Our target is a thaumatin-like protein from flowering plants (Mesangiospermae).

Target sequence: MRFTTTLPILFPLLLSLLFTSTHAATFDILNKCTYTVWAAASPGGGRRLDSGQSWTITVNPGTTNARIWGRTSCTFDANGRGKCETGDCNGLLECQGYGSPPNTLAEFALNQPNNLDYIDISLVDGFNIPMDFSGCRGIQCSVDINGQCPSELKAPGGCNNPCTVFKTNEYCCTDGPGSCGPTTYSKFFKDRCPDAYSYPQDDKTSLFTCPSGTNYKVTFCP

Starting minibinder: MDLEEIMEEFKRFLMHPRYVSYESAEEFLEKVIELYERTEDPEDLEILEQVIEFMIALIESMPR

Predicted starting complex, target first:
Amino acid sequence: MRFTTTLPILFPLLLSLLFTSTHAATFDILNKCTYTVWAAASPGGGRRLDSGQSWTITVNPGTTNARIWGRTSCTFDANGRGKCETGDCNGLLECQGYGSPPNTLAEFALNQPNNLDYIDISLVDGFNIPMDFSGCRGIQCSVDINGQCPSELKAPGGCNNPCTVFKTNEYCCTDGPGSCGPTTYSKFFKDRCPDAYSYPQDDKTSLFTCPSGTNYKVTFCP
Amino acid sequence: MDLEEIMEEFKRFLMHPRYVSYESAEEFLEKVIELYERTEDPEDLEILEQVIEFMIALIESMPR
């Protein structure tokens, strides 16, 4: 595989791409917590949301590897540089990549095959803030996970997934399909948020679809 | 692997790329190309082309 070039086989595939007219999806991000949340989006950047504030972003059609999360206990200077206790993205107010666990994730991939968007809430990067992620249907994870967090998984302001703490295939599922399964630690998360990913291959009960063209809402502390 | 099985495995690369290995992504892409080469249905070919395009981009972005 590694020495087999894909170029000759896949070259005609690149030439067959056609423009289609599609619209960006909107994501309304609302902070219903009593505390300030610094919302983050990759793509999208980041923004401070005091209690009750909202922020609407647009996401280009076909966007994948995309996520929205909240950051807590942040301090930023006038240049947008600083630090957050949870979900920190390399000290930037306007995130350019992944946040530092623990952080509850709204994950999405838009305009995928069969005219579907894929959406989930994921706890594979841990939990910090309760979340609702809704579009054509709702996904929610609003149980007090932080208050019940196993001692080995506790983190300042959140609850880590065992993948973050132990970094083995048993928890991170890096060795391919069927290489991992539910564990006592992932069951802690799954029992509290049955619709959220509790480990990386939890797709059967955690991954949902909407028709492409759906607009979404992410609510912190629903 | 048939199309249903390909699409089921595709989900983990699509949604959790940071938790997959370079080697597993290469192995999966090979399986998708093998199915593509023996597929005749135009709708299935279109789906497989999209998966192949995604997997190539993912693999190119991964550290080795």

Every structure and every change in binding here is a computed prediction, not a measurement.

We begin with Tyr36 to Val and Glu37 to Arg in the binder's second helix, plus Glu49 to Tyr in its third. Predicted affinity is maintained. None of these positions keeps steady contact with the target, before or after, which probably explains why. The starting design remains the running best.

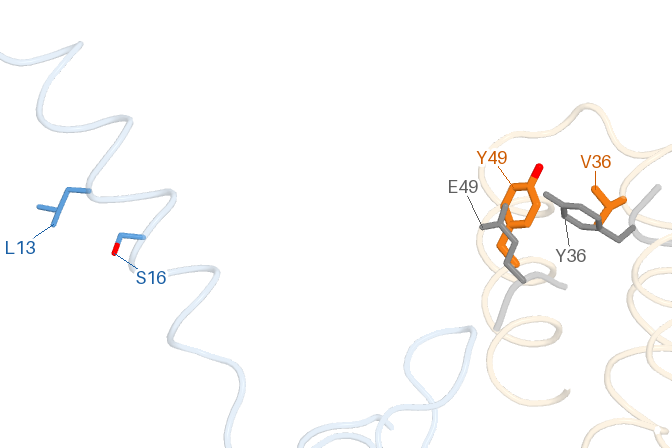
Glu49 to Tyr and Tyr36 to Val with target Leu13 and Ser16; old side chains are gray, new ones orange and target residues blue. Throughout, dashed lines are the polar contacts of just the one model drawn; the text counts only contacts that most of the models share.

Upon mutating Gln50 to Arg in the third helix, the complex is predicted to form more readily. Glutamine rests against target Pro113. Arginine keeps that contact and, with its longer reach, adds a hydrogen bond to the backbone of target Asn111, which may help. This becomes the running best.

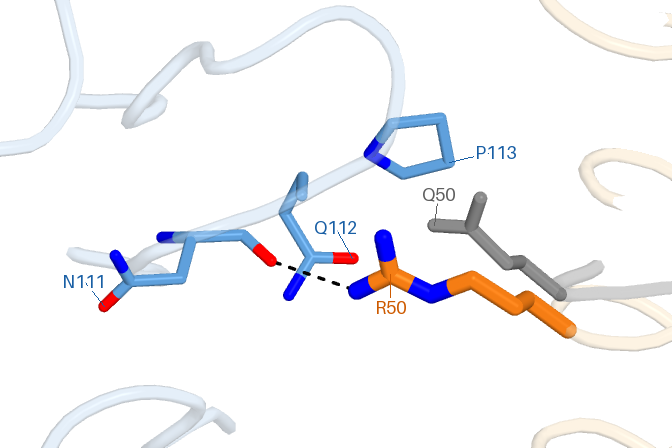
Gln50 to Arg with target Asn111, Gln112 and Pro113.

Now we try His16 to Lys and Tyr19 to Phe, in the loop after the first helix, with Ile47 to Pro in the third helix. Modelled binding rises. Histidine hydrogen-bonds to target Glu107 and the Pro200 backbone; lysine instead makes a salt bridge with Glu107 and a hydrogen bond to Ser122, still lying against Tyr197. Phe19 keeps the nonpolar contacts with target Val124, Cys163 and Pro200 but gives up a hydrogen bond to Asp125. Pro47, like isoleucine, touches target Pro113. The charge pairing is attractive, but this trial cannot apportion credit. All three mutations carry forward.

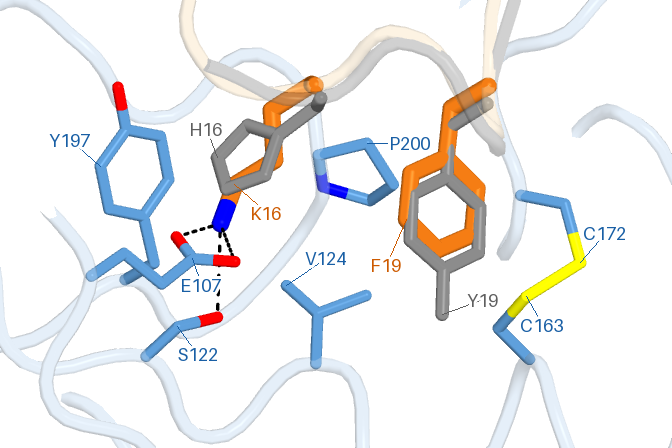
Tyr19 to Phe and His16 to Lys with target residues including Glu107, Ser122, Val124 and Pro200.

Next is Leu14 to Tyr, in the first helix. Predicted affinity worsens sharply. Tyrosine meets the same target residues as leucine, Thr64, Ala109, Gln112 and Tyr118, and even gains a backbone hydrogen bond with Asn65. But binder Arg50 loses its hold on target Asn111 and Pro113. Perhaps the ring is too bulky for this site and unseats the binder. We keep leucine.

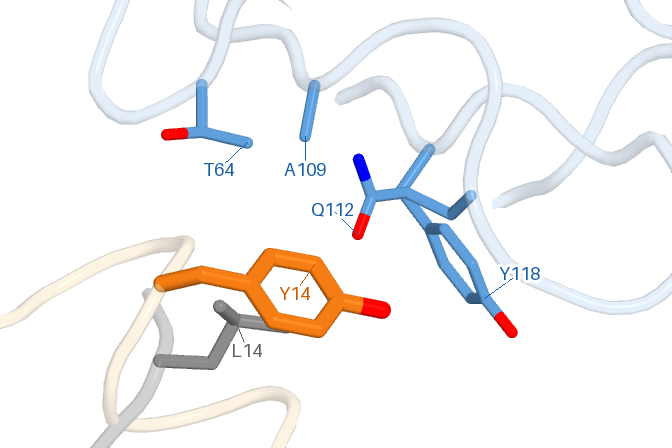
Leu14 to Tyr with target Thr64, Ala109, Gln112 and Tyr118.

With Arg12 to Ser, also in the first helix, the modelled complex forms about as readily. Arginine lies along target Pro177 and Gln201; the short serine hydrogen-bonds to Asp203 instead, and the binder shifts its position. The running best is unchanged.

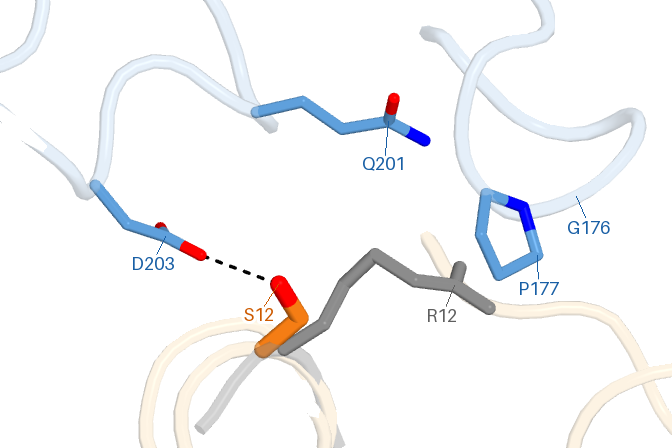
Arg12 to Ser with target Pro177, Gln201 and Asp203.

We try Arg12 to His, and predicted binding holds steady. Histidine leaves target Pro177, stays against Gln201 and hydrogen-bonds to Asp203. This patch seems to accept quite different polar side chains. Arginine stays.

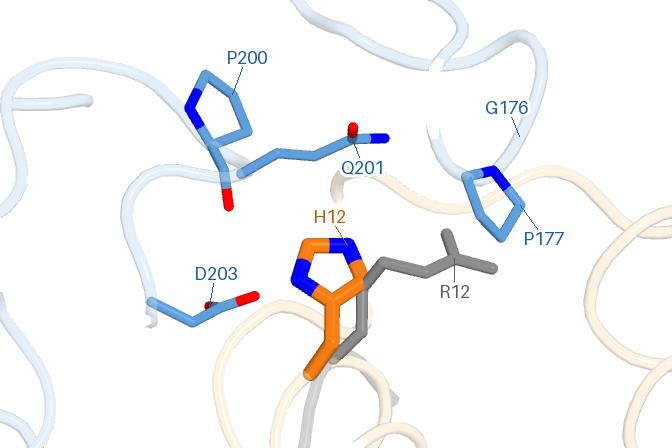
Arg12 to His with target Pro177, Gln201 and Asp203.

The next trial combines Arg12 to His with Ser24 to Val, in the second helix, and Pro47 to Val. Computed affinity is maintained. His12 now also bonds to the backbone of target Pro200, Val24 gains contact with Gly176, and Val47 takes over against Pro113. Notice that extra contacts need not improve a design. None of these is kept.

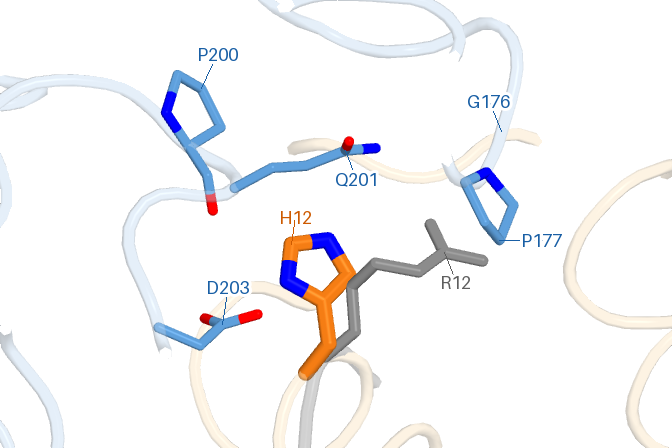
Arg12 to His with target Pro200, Gln201 and Asp203.

Upon mutating Glu9 to Ala, Leu14 to Lys and Met15 to Tyr, all in the first helix, the complex is predicted to form far less readily. No reliable arrangement emerges, so we cannot read the new contacts. Glu9 only grazes target Pro177, whereas Leu14 is well surrounded and Met15 lies against target Glu107, Phe108, Tyr118 and Leu207. Putting a charge and a large ring into that packing is a plausible cause. We discard the set.

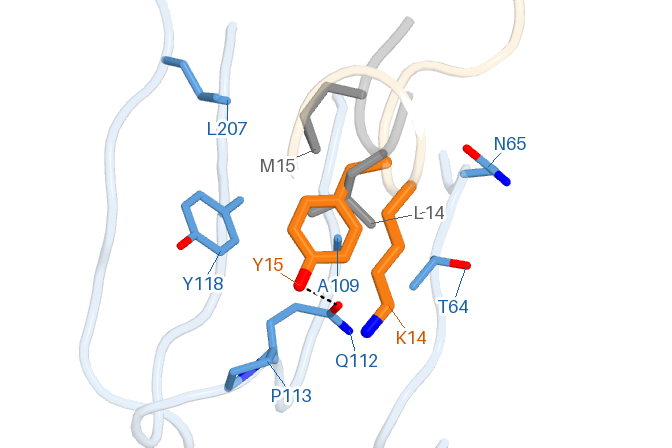
Met15 to Tyr and Leu14 to Lys with target residues including Ala109, Tyr118 and Leu207.

We try Arg50 to Leu; modelled binding holds steady. Leucine loses the bond to target Asn111 and the contact with Gln112, but still touches Pro113, where binder Phe10 now settles too. Nonpolar packing may compensate, so that hydrogen bond looks dispensable. The running best retains arginine.

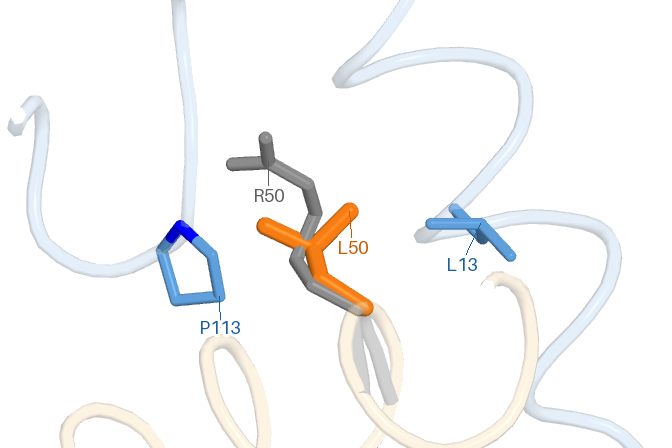
Arg50 to Leu, with the old binder laid onto the new pose, and target Leu13 and Pro113.

Then come Arg12 to Tyr, Met15 to Ile and Arg50 to Ser. Predicted affinity worsens. Tyr12 keeps arginine's contacts and adds a hydrogen bond to the backbone of target Cys173. The branched Ile15 keeps target Tyr118 and Leu207 and picks up Tyr197, but loses Glu107 and Phe108. Little Ser50 loses the Asn111 bond and scarcely reaches Pro113. Poorer packing at 15 or 50 could be responsible, though neither change is isolated. Nothing carries forward.

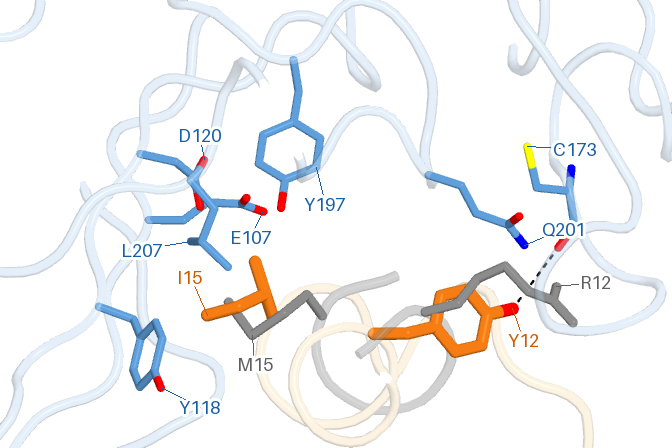
Met15 to Ile and Arg12 to Tyr with target residues including Glu107, Tyr118, Cys173 and Gln201.

With Leu14 to Gln, Met15 to Phe and, in the loop, Pro17 to Lys, the modelled complex forms far less readily. Again there is no trustworthy arrangement to inspect. Pro17 only brushes target Asn65, so I suspect the polar glutamine and rigid phenylalanine replacing the well-packed pair, although losing proline could also alter the loop. The running best stands.

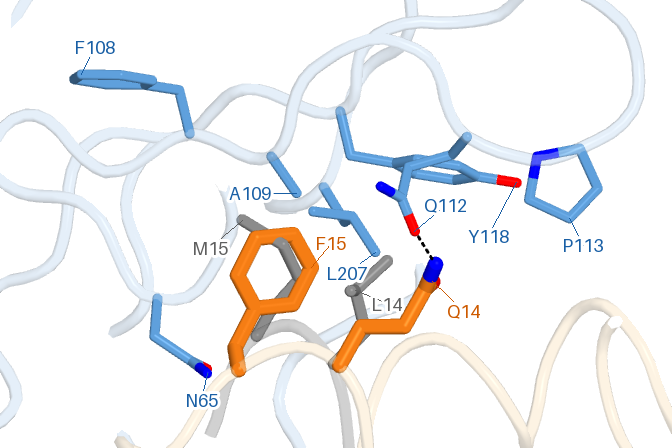
Met15 to Phe and Leu14 to Gln with target residues including Phe108, Ala109 and Tyr118.

Now we try Phe19 to Tyr, Pro47 to Ile and Arg50 to Gln, and predicted binding holds steady. Tyr19 regains its bond to target Asp125, Ile47 and Gln50 both touch Pro113, and the Asn111 bond disappears. Binder Lys16 adds a salt bridge to target Asp120. This variant differs from the start only by Lys16, suggesting that lysine supplies much of the gain. The contacts don't fully explain why Arg50 helped earlier yet seems optional here. We keep the running best.

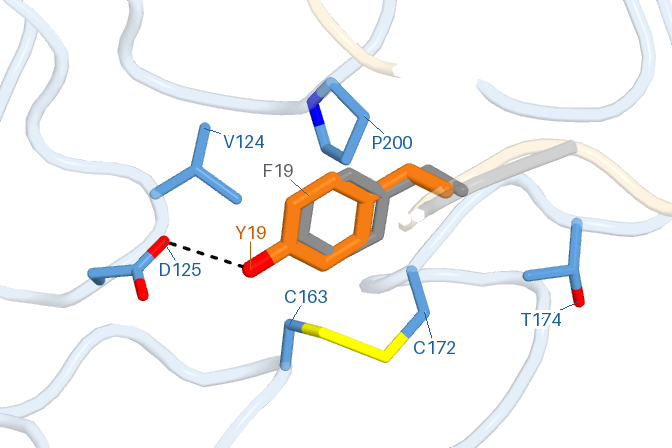
Phe19 to Tyr with target Val124, Asp125, Cys163 and Pro200.

Next are Phe10 to Leu in the first helix, Arg18 to Lys in the loop and Phe54 to Tyr in the third helix. Computed affinity worsens. Position 10 loses its faint touch on target Gln112 and Pro113. Lys18, like arginine, lies against target Tyr98 and pairs with Asp125, close to the positive Arg67. Tyr54 still meets target Thr64. Such similar contacts leave the decline unexplained, and we drop the set.

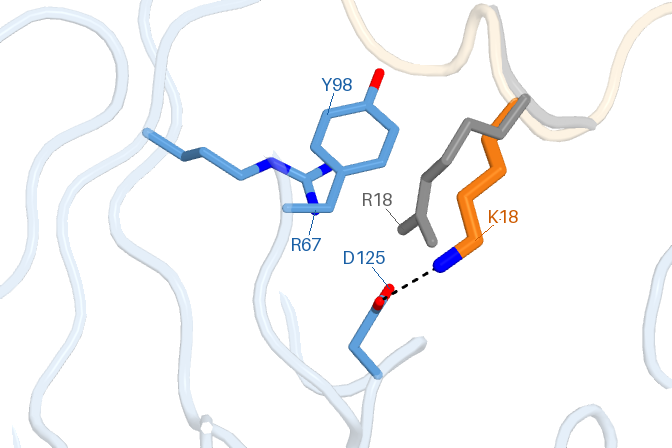
Arg18 to Lys with target Arg67, Tyr98 and Asp125.

Upon mutating Phe19 to Tyr alone, the complex is predicted to form about as readily. The ring keeps its packing, the hydroxyl bonds to target Asp125, and binder Lys16 again reaches target Asp120. Either ring appears to serve, and phenylalanine stays.

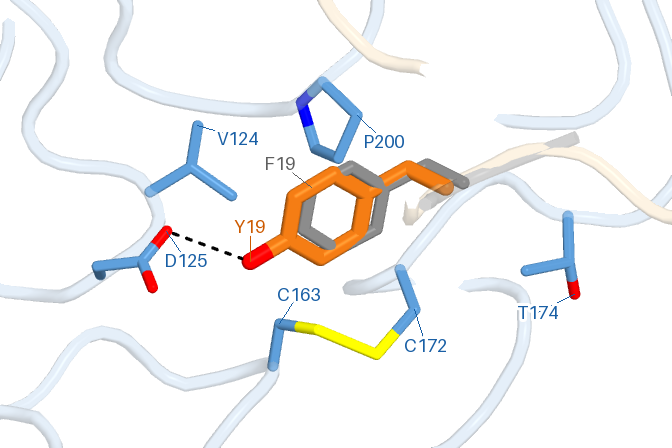
Phe19 to Tyr with target Val124, Asp125, Cys163 and Pro200.

We try Lys11 to Arg in the first helix; modelled binding holds steady. Both lie against target Tyr118 and Leu207, probably through their long hydrocarbon stems. We keep lysine.

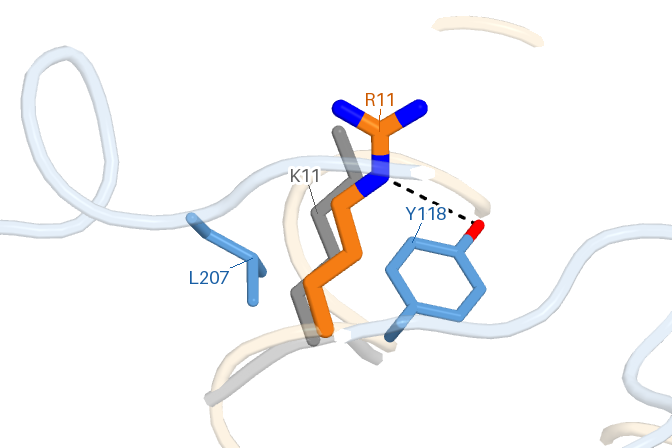
Lys11 to Arg with target Tyr118 and Leu207.

The overall best therefore comes from the third trial, carrying His16 to Lys, Tyr19 to Phe, Ile47 to Pro and Gln50 to Arg. Its interface is confidently modelled, and it is predicted to bind far better than the start.

Final sequence: MDLEEIMEEFKRFLMKPRFVSYESAEEFLEKVIELYERTEDPEDLEPLERVIEFMIALIESMPR

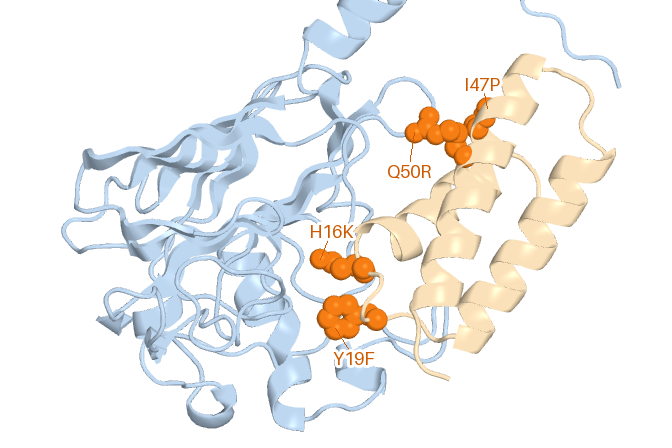
The whole final complex, target pale blue and binder pale orange, with side chains that differ from the start as orange spheres.

So what does this target want? The predictions favor an interface carried by the binder's first helix and the following loop. They favor leucine at 14, against target Ala109 and Tyr118, and flexible methionine at 15, though 15 is never changed alone. They favor lysine at 16 to meet target Glu107, and either phenylalanine or tyrosine at 19, over target Val124, Cys163 and Pro200. Lysine or arginine suits 11, and Arg18, which pairs with target Asp125, is best retained along with Phe10 and Phe54.

There is more freedom at 12, which accepts several polar residues, and beside target Pro113, where 47 takes proline, valine or isoleucine and 50 takes arginine, leucine or, alongside Lys16, glutamine. Above all, the predictions argue against disturbing Leu14 and Met15 with bulky rings or polar replacements, and against assuming that one more hydrogen bond makes a better design.